The surface that the binder covered was built from two helical stretches, one acidic in part and the other rich in ring-bearing side chains, together with neighbouring strands and loops. It belonged to a glyoxalase/fosfomycin resistance/dioxygenase domain-containing protein from Pedobacter. None of the binders here was made or assayed, and both structures and binding outcomes were computed.

Target sequence: MNNYKDQHTTLPYLMLENAIEFIEFAKIVFNAETKSLNIASDNRTVLSAEIKVGHSMLLLSEAADKYGKAVGNFFIYVGDADETFQRAIFHGSFVVTEVADMDYGRCGGIQDPFGNTWWLTSTT

Starting antibody Fv: VH: QVQLVQSGAEVKKPGASVKVSCKASGYTFTRYSMHWVRQAPGQGLEWMGYIVLINGQAKYNEKFKGKATMTSDTSASTAYMELSSLRSDDTAVYYCARRSLFSDTPEDYWGQGTTVTVSS VL: DIVMTQSPSTLSASVGDRVTITCKASQSISSYLAWYQQKPGKAPKLLISDATSLQSGVPSRFSGSGSGTEFTLTISSLQPDDFATYFCQQSYGEGYTFGQGTKLEIK

In silico complex, binder last:
Amino acid sequence: MNNYKDQHTTLPYLMLENAIEFIEFAKIVFNAETKSLNIASDNRTVLSAEIKVGHSMLLLSEAADKYGKAVGNFFIYVGDADETFQRAIFHGSFVVTEVADMDYGRCGGIQDPFGNTWWLTSTT
Amino acid sequence: QVQLVQSGAEVKKPGASVKVSCKASGYTFTRYSMHWVRQAPGQGLEWMGYIVLINGQAKYNEKFKGKATMTSDTSASTAYMELSSLRSDDTAVYYCARRSLFSDTPEDYWGQGTTVTVSS
Amino acid sequence: DIVMTQSPSTLSASVGDRVTITCKASQSISSYLAWYQQKPGKAPKLLISDATSLQSGVPSRFSGSGSGTEFTLTISSLQPDDFATYFCQQSYGEGYTFGQGTKLEIK
């Protein structure tokens, strides 16, 4: 918890169905790192998790009836938008917008299997 | 052991519909997508689409939109493909095949195939 | 859509021969390429993933090579069990298209 004093005051917090599988997806597609993980006794329900995606932190938990589902709509800088786009599609994502050249870089959009939208951008 | 067991052969008249099932066992069903592939007599393999089993969302080859409907029943570990408005050129063997969401391996296990014959 | 073109369509060979089958993509697919073997009346069997990675249980006489737009399946010393039809499949982008197949027949 002390890490938050030195970084950011607002962090995205996702409440996802199948949150444990989302963590696997983020590792495979975005090279995410798990920083903390608190799983229930069923070895499946994510009570809380912190993952690092690039230089940013995401908080998440399994969606519950009380709080419902809360997904993200993210703009993300990646090393190679074409490569990340293809990995996302290969791992079950759907195309929102094909990768194309824009004034600010190569950009495309995908929706992951968990309902999050990711707008991928690479500048080099 | 991983198995995909498909429903039996079907003989249909033009204009009818058919629903092919693919029952999975030996692995965690929702960690995969289920692909459907057809093979007309003496022809090659033709990819029809897939369903992502964790969320039930399907992607279709454009050729089969309106013809094929892919669904699943997670509690039964079963994927389905329904073909509507059958024509004689829908005669083929239809395969289901799994693909992991979490590995780089393509379709590593296939069902035995379901022969659908459409004749007057 | 990405079109996959195999050559040859039919290949006659003898036991012990070295054979090659090629697959050409209409655009670059990086290494997102698989090879399948299919025998009459049977489902396809995965041989090679990621262009070069041999599937567990597949004999080492099978090898894959290539990247981008051109890919090759090689059988270094043909065995009786290898007479079958071979398909490539791309998994780049939204579609998962197959090549038309190469039938490998006994000479």
């Amino acid at each position: 918890m002390n890490n938050y004093k030195d970084q950011h005051t607002t962090l995205p917090y996702l409440m996802l169905e199948n949150a444990i599988e989302f963590i696997e997806f983020a590792k495979i597609v975005f090279n995410a790192e798990t920083k903390s993980l608190n799983i229930a006794s069923d070895n499946r329900t994510v009570l809380s998790a912190e993952i690092k995606v690039g230089h940013s932190m995401l908080l998440l938990s399994e969606a519950a009836d009380k709080y419902g589902k809360a997904v993200g709509n993210f703009f993300i800088y990646v090393g190679d938008a074409d490569e990340t786009f293809q990995r996302a599609i290969f791992h079950g994502s759907f195309v929102v917008t094909e990768v194309a050249d824009m004034d600010y870089g190569r950009c495309g959009g995908i929706q992951d299997p968990f309902g999050n939208t990711w707008w991928l951008t690479s500048t080099t | 052991q991983v198995q995909l067991v498909q429903s039996g052969a079907e003989v249909k008249k033009p204009g009818a519909s058919v629903k092919v099932s693919c029952k999975a066992s030996g692995y965690t069903f929702t960690r995969y997508s289920m692909h459907w592939v057809r093979q007309a007599p003496g022809q090659g393999l033709e990819w029809m689409g897939y369903i992502v089993l964790i969320n039930g969302q399907a992607k279709y080859n454009e050729k089969f939109k309106g013809k094929a409907t892919m669904t699943s029943d997670t509690s039964a570990s079963t994927a389905y493909m329904e073909l509507s408005s059958l024509r004689s050129d829908d005669t083929a063997v239809y395969y289901c095949a799994r693909r992991s969401l979490f590995s780089d391996t393509p379709e590593d296990y296939w069902g035995q195939g379901t022969t659908v014959t459409v004749s007057s | 859509d990405i079109v996959m073109t195999q050559s040859p369509s039919t290949l006659s060979a003898s036991v012990g021969d070295r054979v090659t089958i090629t697959c050409k993509a209409s655009q670059s697919i990086s290494s997102y390429l698989a090879w399948y073997q299919q025998k009459p009346g049977k489902a396809p069997k995965l041989l090679i993933s990621d262009a070069t990675s041999l599937q567990s249980g597949v004999p080492s006489r099978f090898s894959g090579s290539g990247s981008g737009t051109e890919f090759t399946l090689t059988i270094s010393s043909l065995q009786p069990d290898d007479f079958a039809t071979y398909f490539c499949q791309q998994s780049y982008g939204e579609g998962y298209t197959f090549g038309q197949g190469t039938k490998l027949e006994i000479k």

Binder residues carry the label HC (heavy chain) or LC (light chain), and unlabelled residues are the target's. Numbering is sequential along each chain, not by an antibody scheme. Each design was made from the baseline, the best design so far, initially the starting Fv.

The first design, HC Q57F, probably made no real difference to predicted affinity. The glutamine in CDR-H2 had rested against F94, whereas the phenylalanine lay against I89 and V95 in a different binding pose. Those nonpolar neighbours suited an aromatic ring, but the rearrangement apparently offered no net advantage, and the baseline stayed.

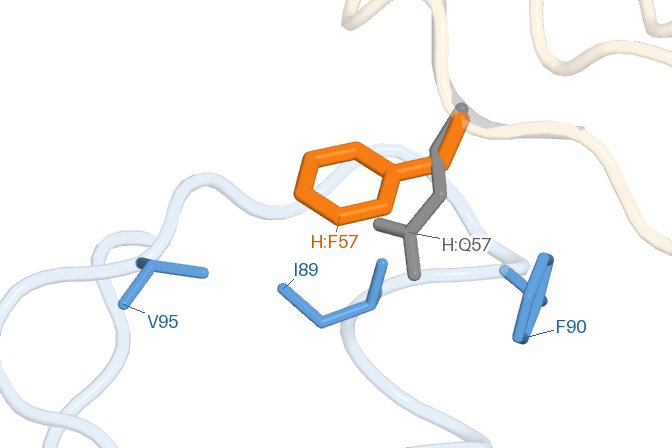
HC Q57F near target I89, F90 and V95, with the old binder laid onto the new pose, the old side chain gray, the new one orange and target residues blue. Dashes in these pictures mark polar contacts in a single prediction; a bond that most other predictions lack is treated as absent in the text.

With HC F102K/D104W engineered in, the binder was predicted to be a far looser partner. In CDR-H3, HC F102 had nestled against E21, E24, F25 and I28, while HC D104 had formed a salt bridge with R87 and a hydrogen bond to H91. The variant could not be placed reliably, so its contacts were unknown. Putting a charge by the nonpolar F25 and I28 could have hurt, as could removing the partner of R87, but this rejected pair did not separate the two.

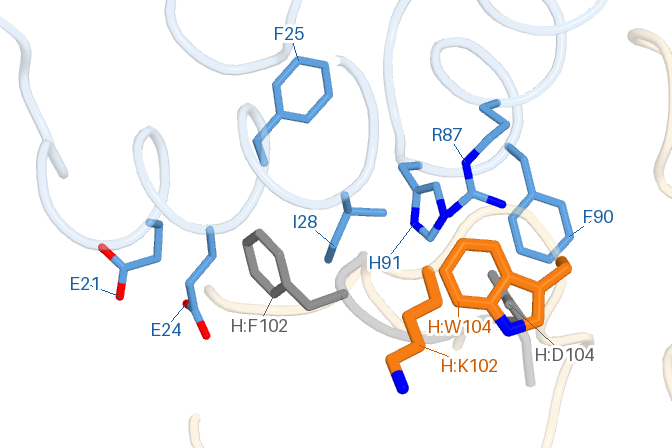
HC F102K/D104W laid onto the earlier design's pose, with target E21, E24, F25, I28, R87 and H91.

The HC D104P variant was expected to lose a great deal of affinity and was dropped. Again no trustworthy pose emerged. Proline could replace neither the salt bridge to R87 nor the side-chain hydrogen bond to H91, and its rigid ring may also have distorted the loop.

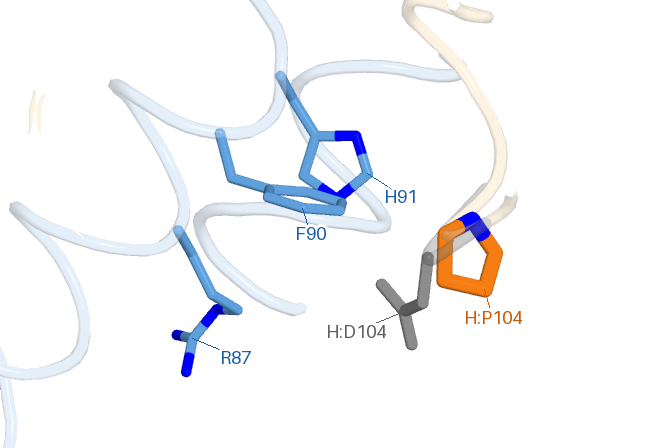
HC D104P with target R87, F90 and H91.

Where LC E94Q was made, computed affinity climbed. The CDR-L3 glutamate had touched V95 while sitting close to the similarly charged E98. Glutamine kept the V95 contact and hydrogen-bonded to E98, and elsewhere HC R99 settled against F90. Relief of charge repulsion, with little change in side-chain size, was the likely benefit. This design became the baseline.

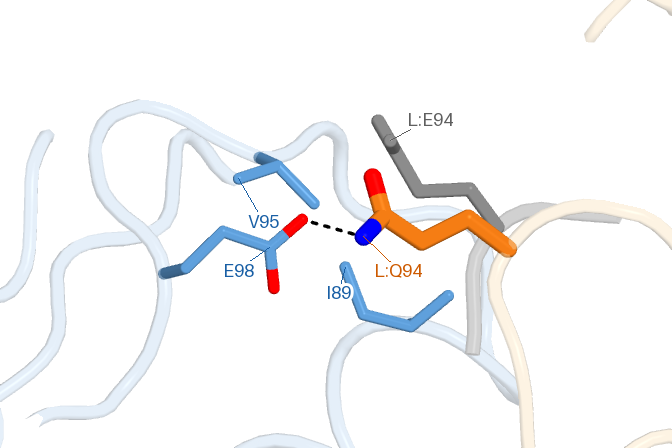
LC E94Q with target I89, V95 and E98.

Following HC S103L, the target was predicted to be bound far worse than by the baseline. The serine had only grazed I28, F90 and H91, and the leucine variant had no dependable pose. Lying between HC F102 and HC D104, this position may have had room only for a small side chain, so sparse contacts were no guarantee of free space. The serine stayed.

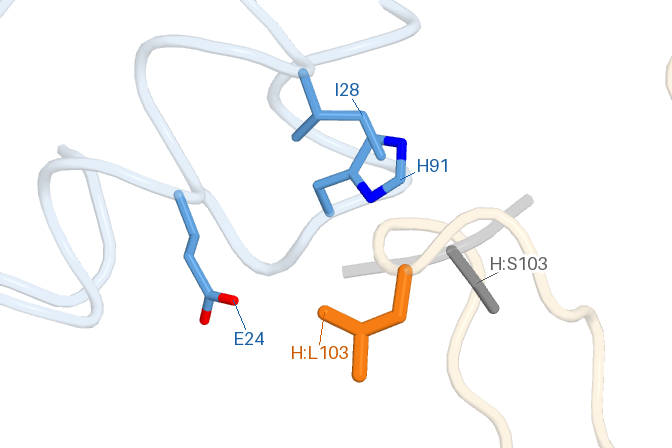
HC S103L laid onto the earlier design's pose, with target E24, I28 and H91.

Our calculations indicated that LC Y96R was roughly neutral toward complex formation. The CDR-L3 tyrosine had brushed I89 and F90, and the arginine found no lasting partner on the target. Relative to the baseline, HC Y50 gained packing against F94, while Q86 gained packing from LC Y32 and a hydrogen bond from the LC G93 backbone. These shifts brought no net benefit, and the baseline was unchanged.

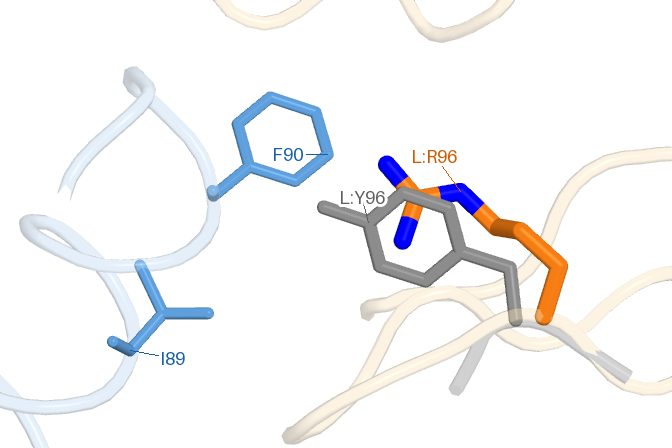
LC Y96R with target I89 and F90.

My read on LC Y92L, from the prediction, was a large loss in affinity. Both tyrosine and leucine lay against Q86. Nearby, LC Q94 gave up its hydrogen bond to E98 and picked up contact with I89. These small changes did not explain so large a loss, although the aromatic ring may have helped to shape CDR-L3. The tyrosine was kept.

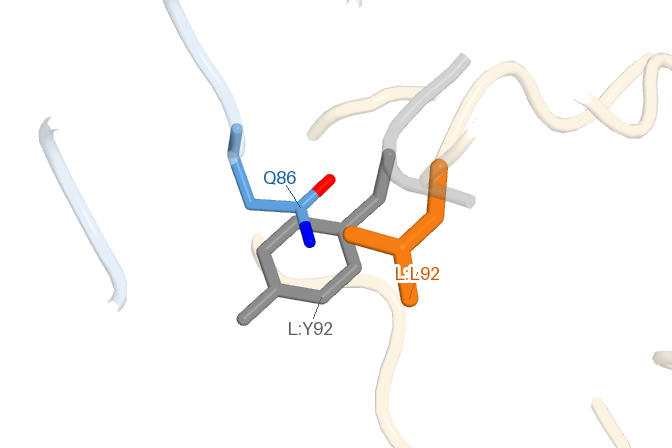
LC Y92L with target Q86.

With LC G95T/Y96R built in, the Fv was modelled as a tighter partner. Neither new side chain held a steady contact with the target, and the glycine had held none either. Elsewhere, HC Y50 met F94, LC Y32 met Q86, and HC R99 hydrogen-bonded to the F90 backbone. Lost were the contacts of HC V52 with G92 and LC S91 with F90, and the bond from LC Q94 to E98.

Since LC Y96R alone had been neutral on the same baseline, the threonine evidently mattered, either by itself or together with the arginine. Replacing a flexible glycine may have steadied the loop. Both mutations entered the baseline.

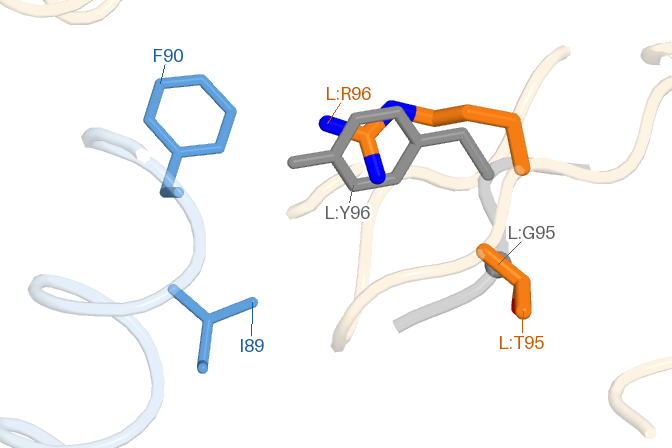
LC G95T/Y96R with target I89 and F90.

The HC Q57R variant was expected to keep about the affinity of the baseline. Arginine preserved the packing against F94 and added a hydrogen bond to Q111, which perhaps only repaid the cost of taking polar groups out of water. As with phenylalanine, the position tolerated a change without rewarding it, and the glutamine remained.

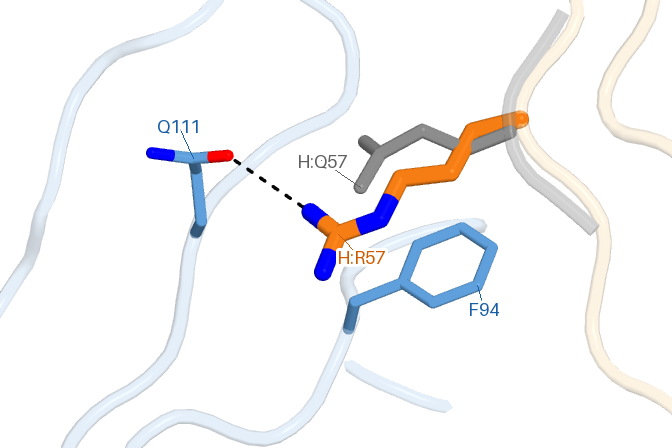
HC Q57R with target F94 and Q111.

Where LC Y32L/Y92N was introduced, predicted affinity fell. In CDR-L1, LC Y32 had spanned Q86 and F90, but leucine reached only Q86. Asparagine at LC 92 merely skimmed Q86, where tyrosine had packed. LC Q94 also lost a hydrogen bond to the V95 backbone, while HC V52 regained G92. The smaller side chains probably covered this helix less well, though neither could be blamed alone. The pair was discarded.

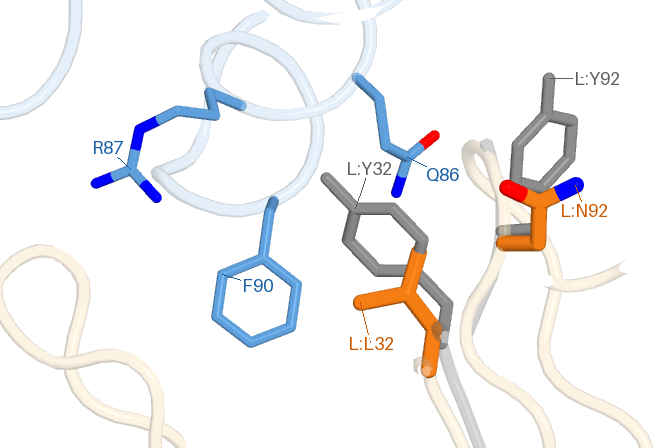
LC Y32L/Y92N with target Q86, R87 and F90.

Following HC R99H, the target was computed to be bound better than by the baseline. The CDR-H3 arginine had both leaned on F90 and hydrogen-bonded to its backbone. Histidine kept only the packing, but HC P106 and LC S91 now closed around F90 too. A compact, mostly neutral ring plausibly allowed a snugger fit that outweighed the lost bond. The mutation was carried forward.

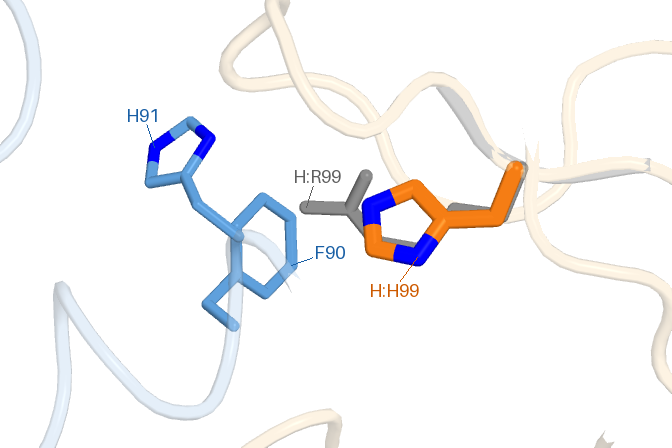
HC R99H with target F90 and H91.

The calculations indicated that HC R31Y disfavored complex formation. The CDR-H1 arginine had made a salt bridge with E24, whereas tyrosine lay against E21 and hydrogen-bonded to R44. On this acidic patch, a complementary charge seemed to be worth more than the new contacts, and the arginine was retained.

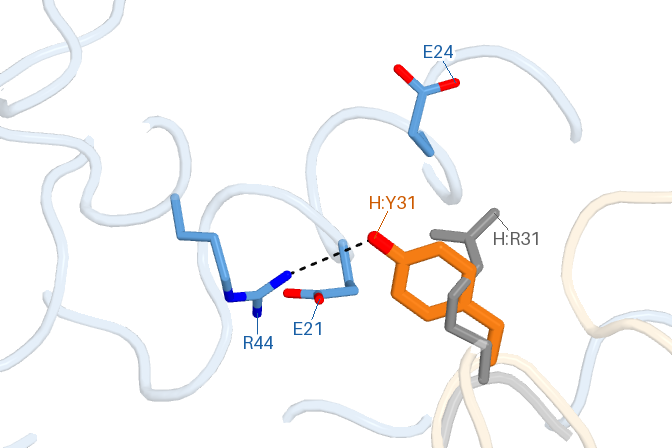
HC R31Y with target E21, E24 and R44.

My read on LC Q94G was probably no real difference in predicted affinity. In the baseline, the glutamine contacted I89, F94 and V95 and hydrogen-bonded to the V95 backbone, while glycine scarcely reached I89. HC Y50 and HC K59 also left F94 and HC F102 left I28, although HC R31 gained a salt bridge with E21. That bridge may have compensated, but the result also suggested that the earlier gain at LC 94 came mainly from removing a negative charge. The baseline kept its glutamine.

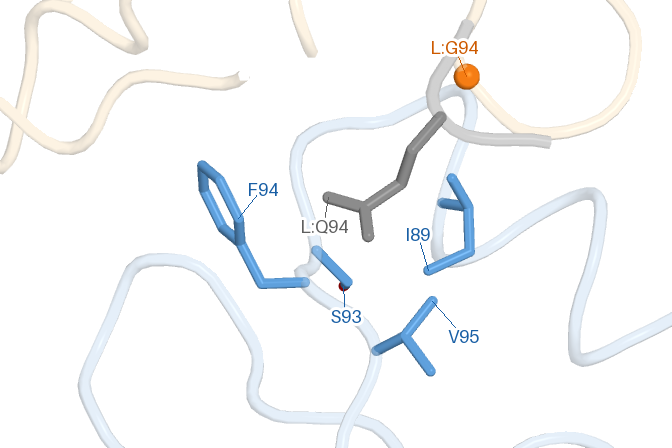
LC Q94G with target I89, S93, F94 and V95.

With HC H99Y engineered in, the target was predicted to find the binder a looser partner. Histidine had sat against F90, but tyrosine made no persistent target contact. LC S91 also came away from F90, and HC F102 from I28. The larger ring probably did not fit the same space and disturbed its neighbours, so the histidine stayed.

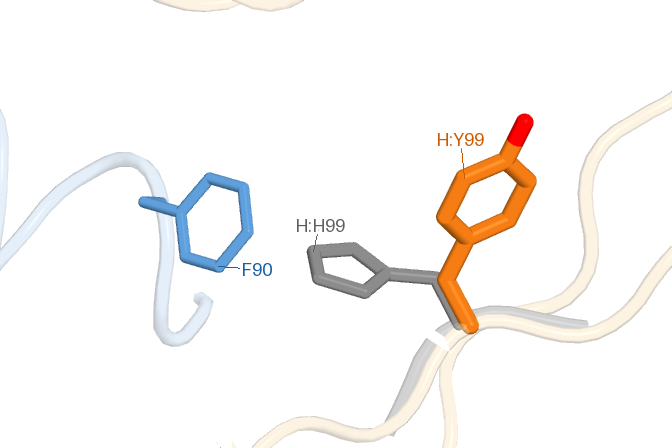
HC H99Y with target F90.

The best design overall combined HC R99H with LC E94Q/G95T/Y96R. It was predicted to bind far better than the starting Fv, and its interface was modelled with confidence.

Final sequence: VH: QVQLVQSGAEVKKPGASVKVSCKASGYTFTRYSMHWVRQAPGQGLEWMGYIVLINGQAKYNEKFKGKATMTSDTSASTAYMELSSLRSDDTAVYYCARHSLFSDTPEDYWGQGTTVTVSS VL: DIVMTQSPSTLSASVGDRVTITCKASQSISSYLAWYQQKPGKAPKLLISDATSLQSGVPSRFSGSGSGTEFTLTISSLQPDDFATYFCQQSYGQTRTFGQGTKLEIK

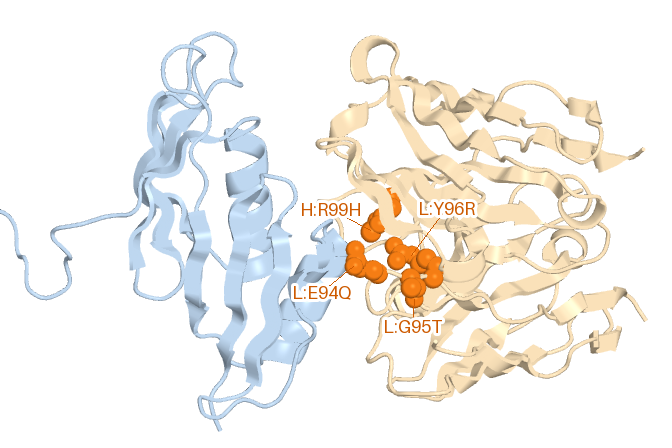
The whole final complex, with the target pale blue, the binder pale orange and the side chains that differ from the start as orange spheres.

Taken together, the predictions favored a CDR-H3 that bridged both helical stretches, with aromatic HC F102 against E21, E24, F25 and I28, a small HC S103, and acidic HC D104 paired with R87 and H91. They favored a positive charge at HC 31 facing E24, a compact histidine at HC 99 against F90, and tyrosines at LC 32 and LC 92 over Q86, although LC 32 was never changed alone. In CDR-L3 they preferred an uncharged LC 94 and the combination of LC T95 with LC R96. CDR-H2 covered F94, and its HC 57 position accepted quite different side chains. The changes they warned against were a negative charge near E98, extra bulk at HC 103, tyrosine at HC 99, a smaller nonaromatic residue at LC 92, and loss of the salt bridges to E24 and R87.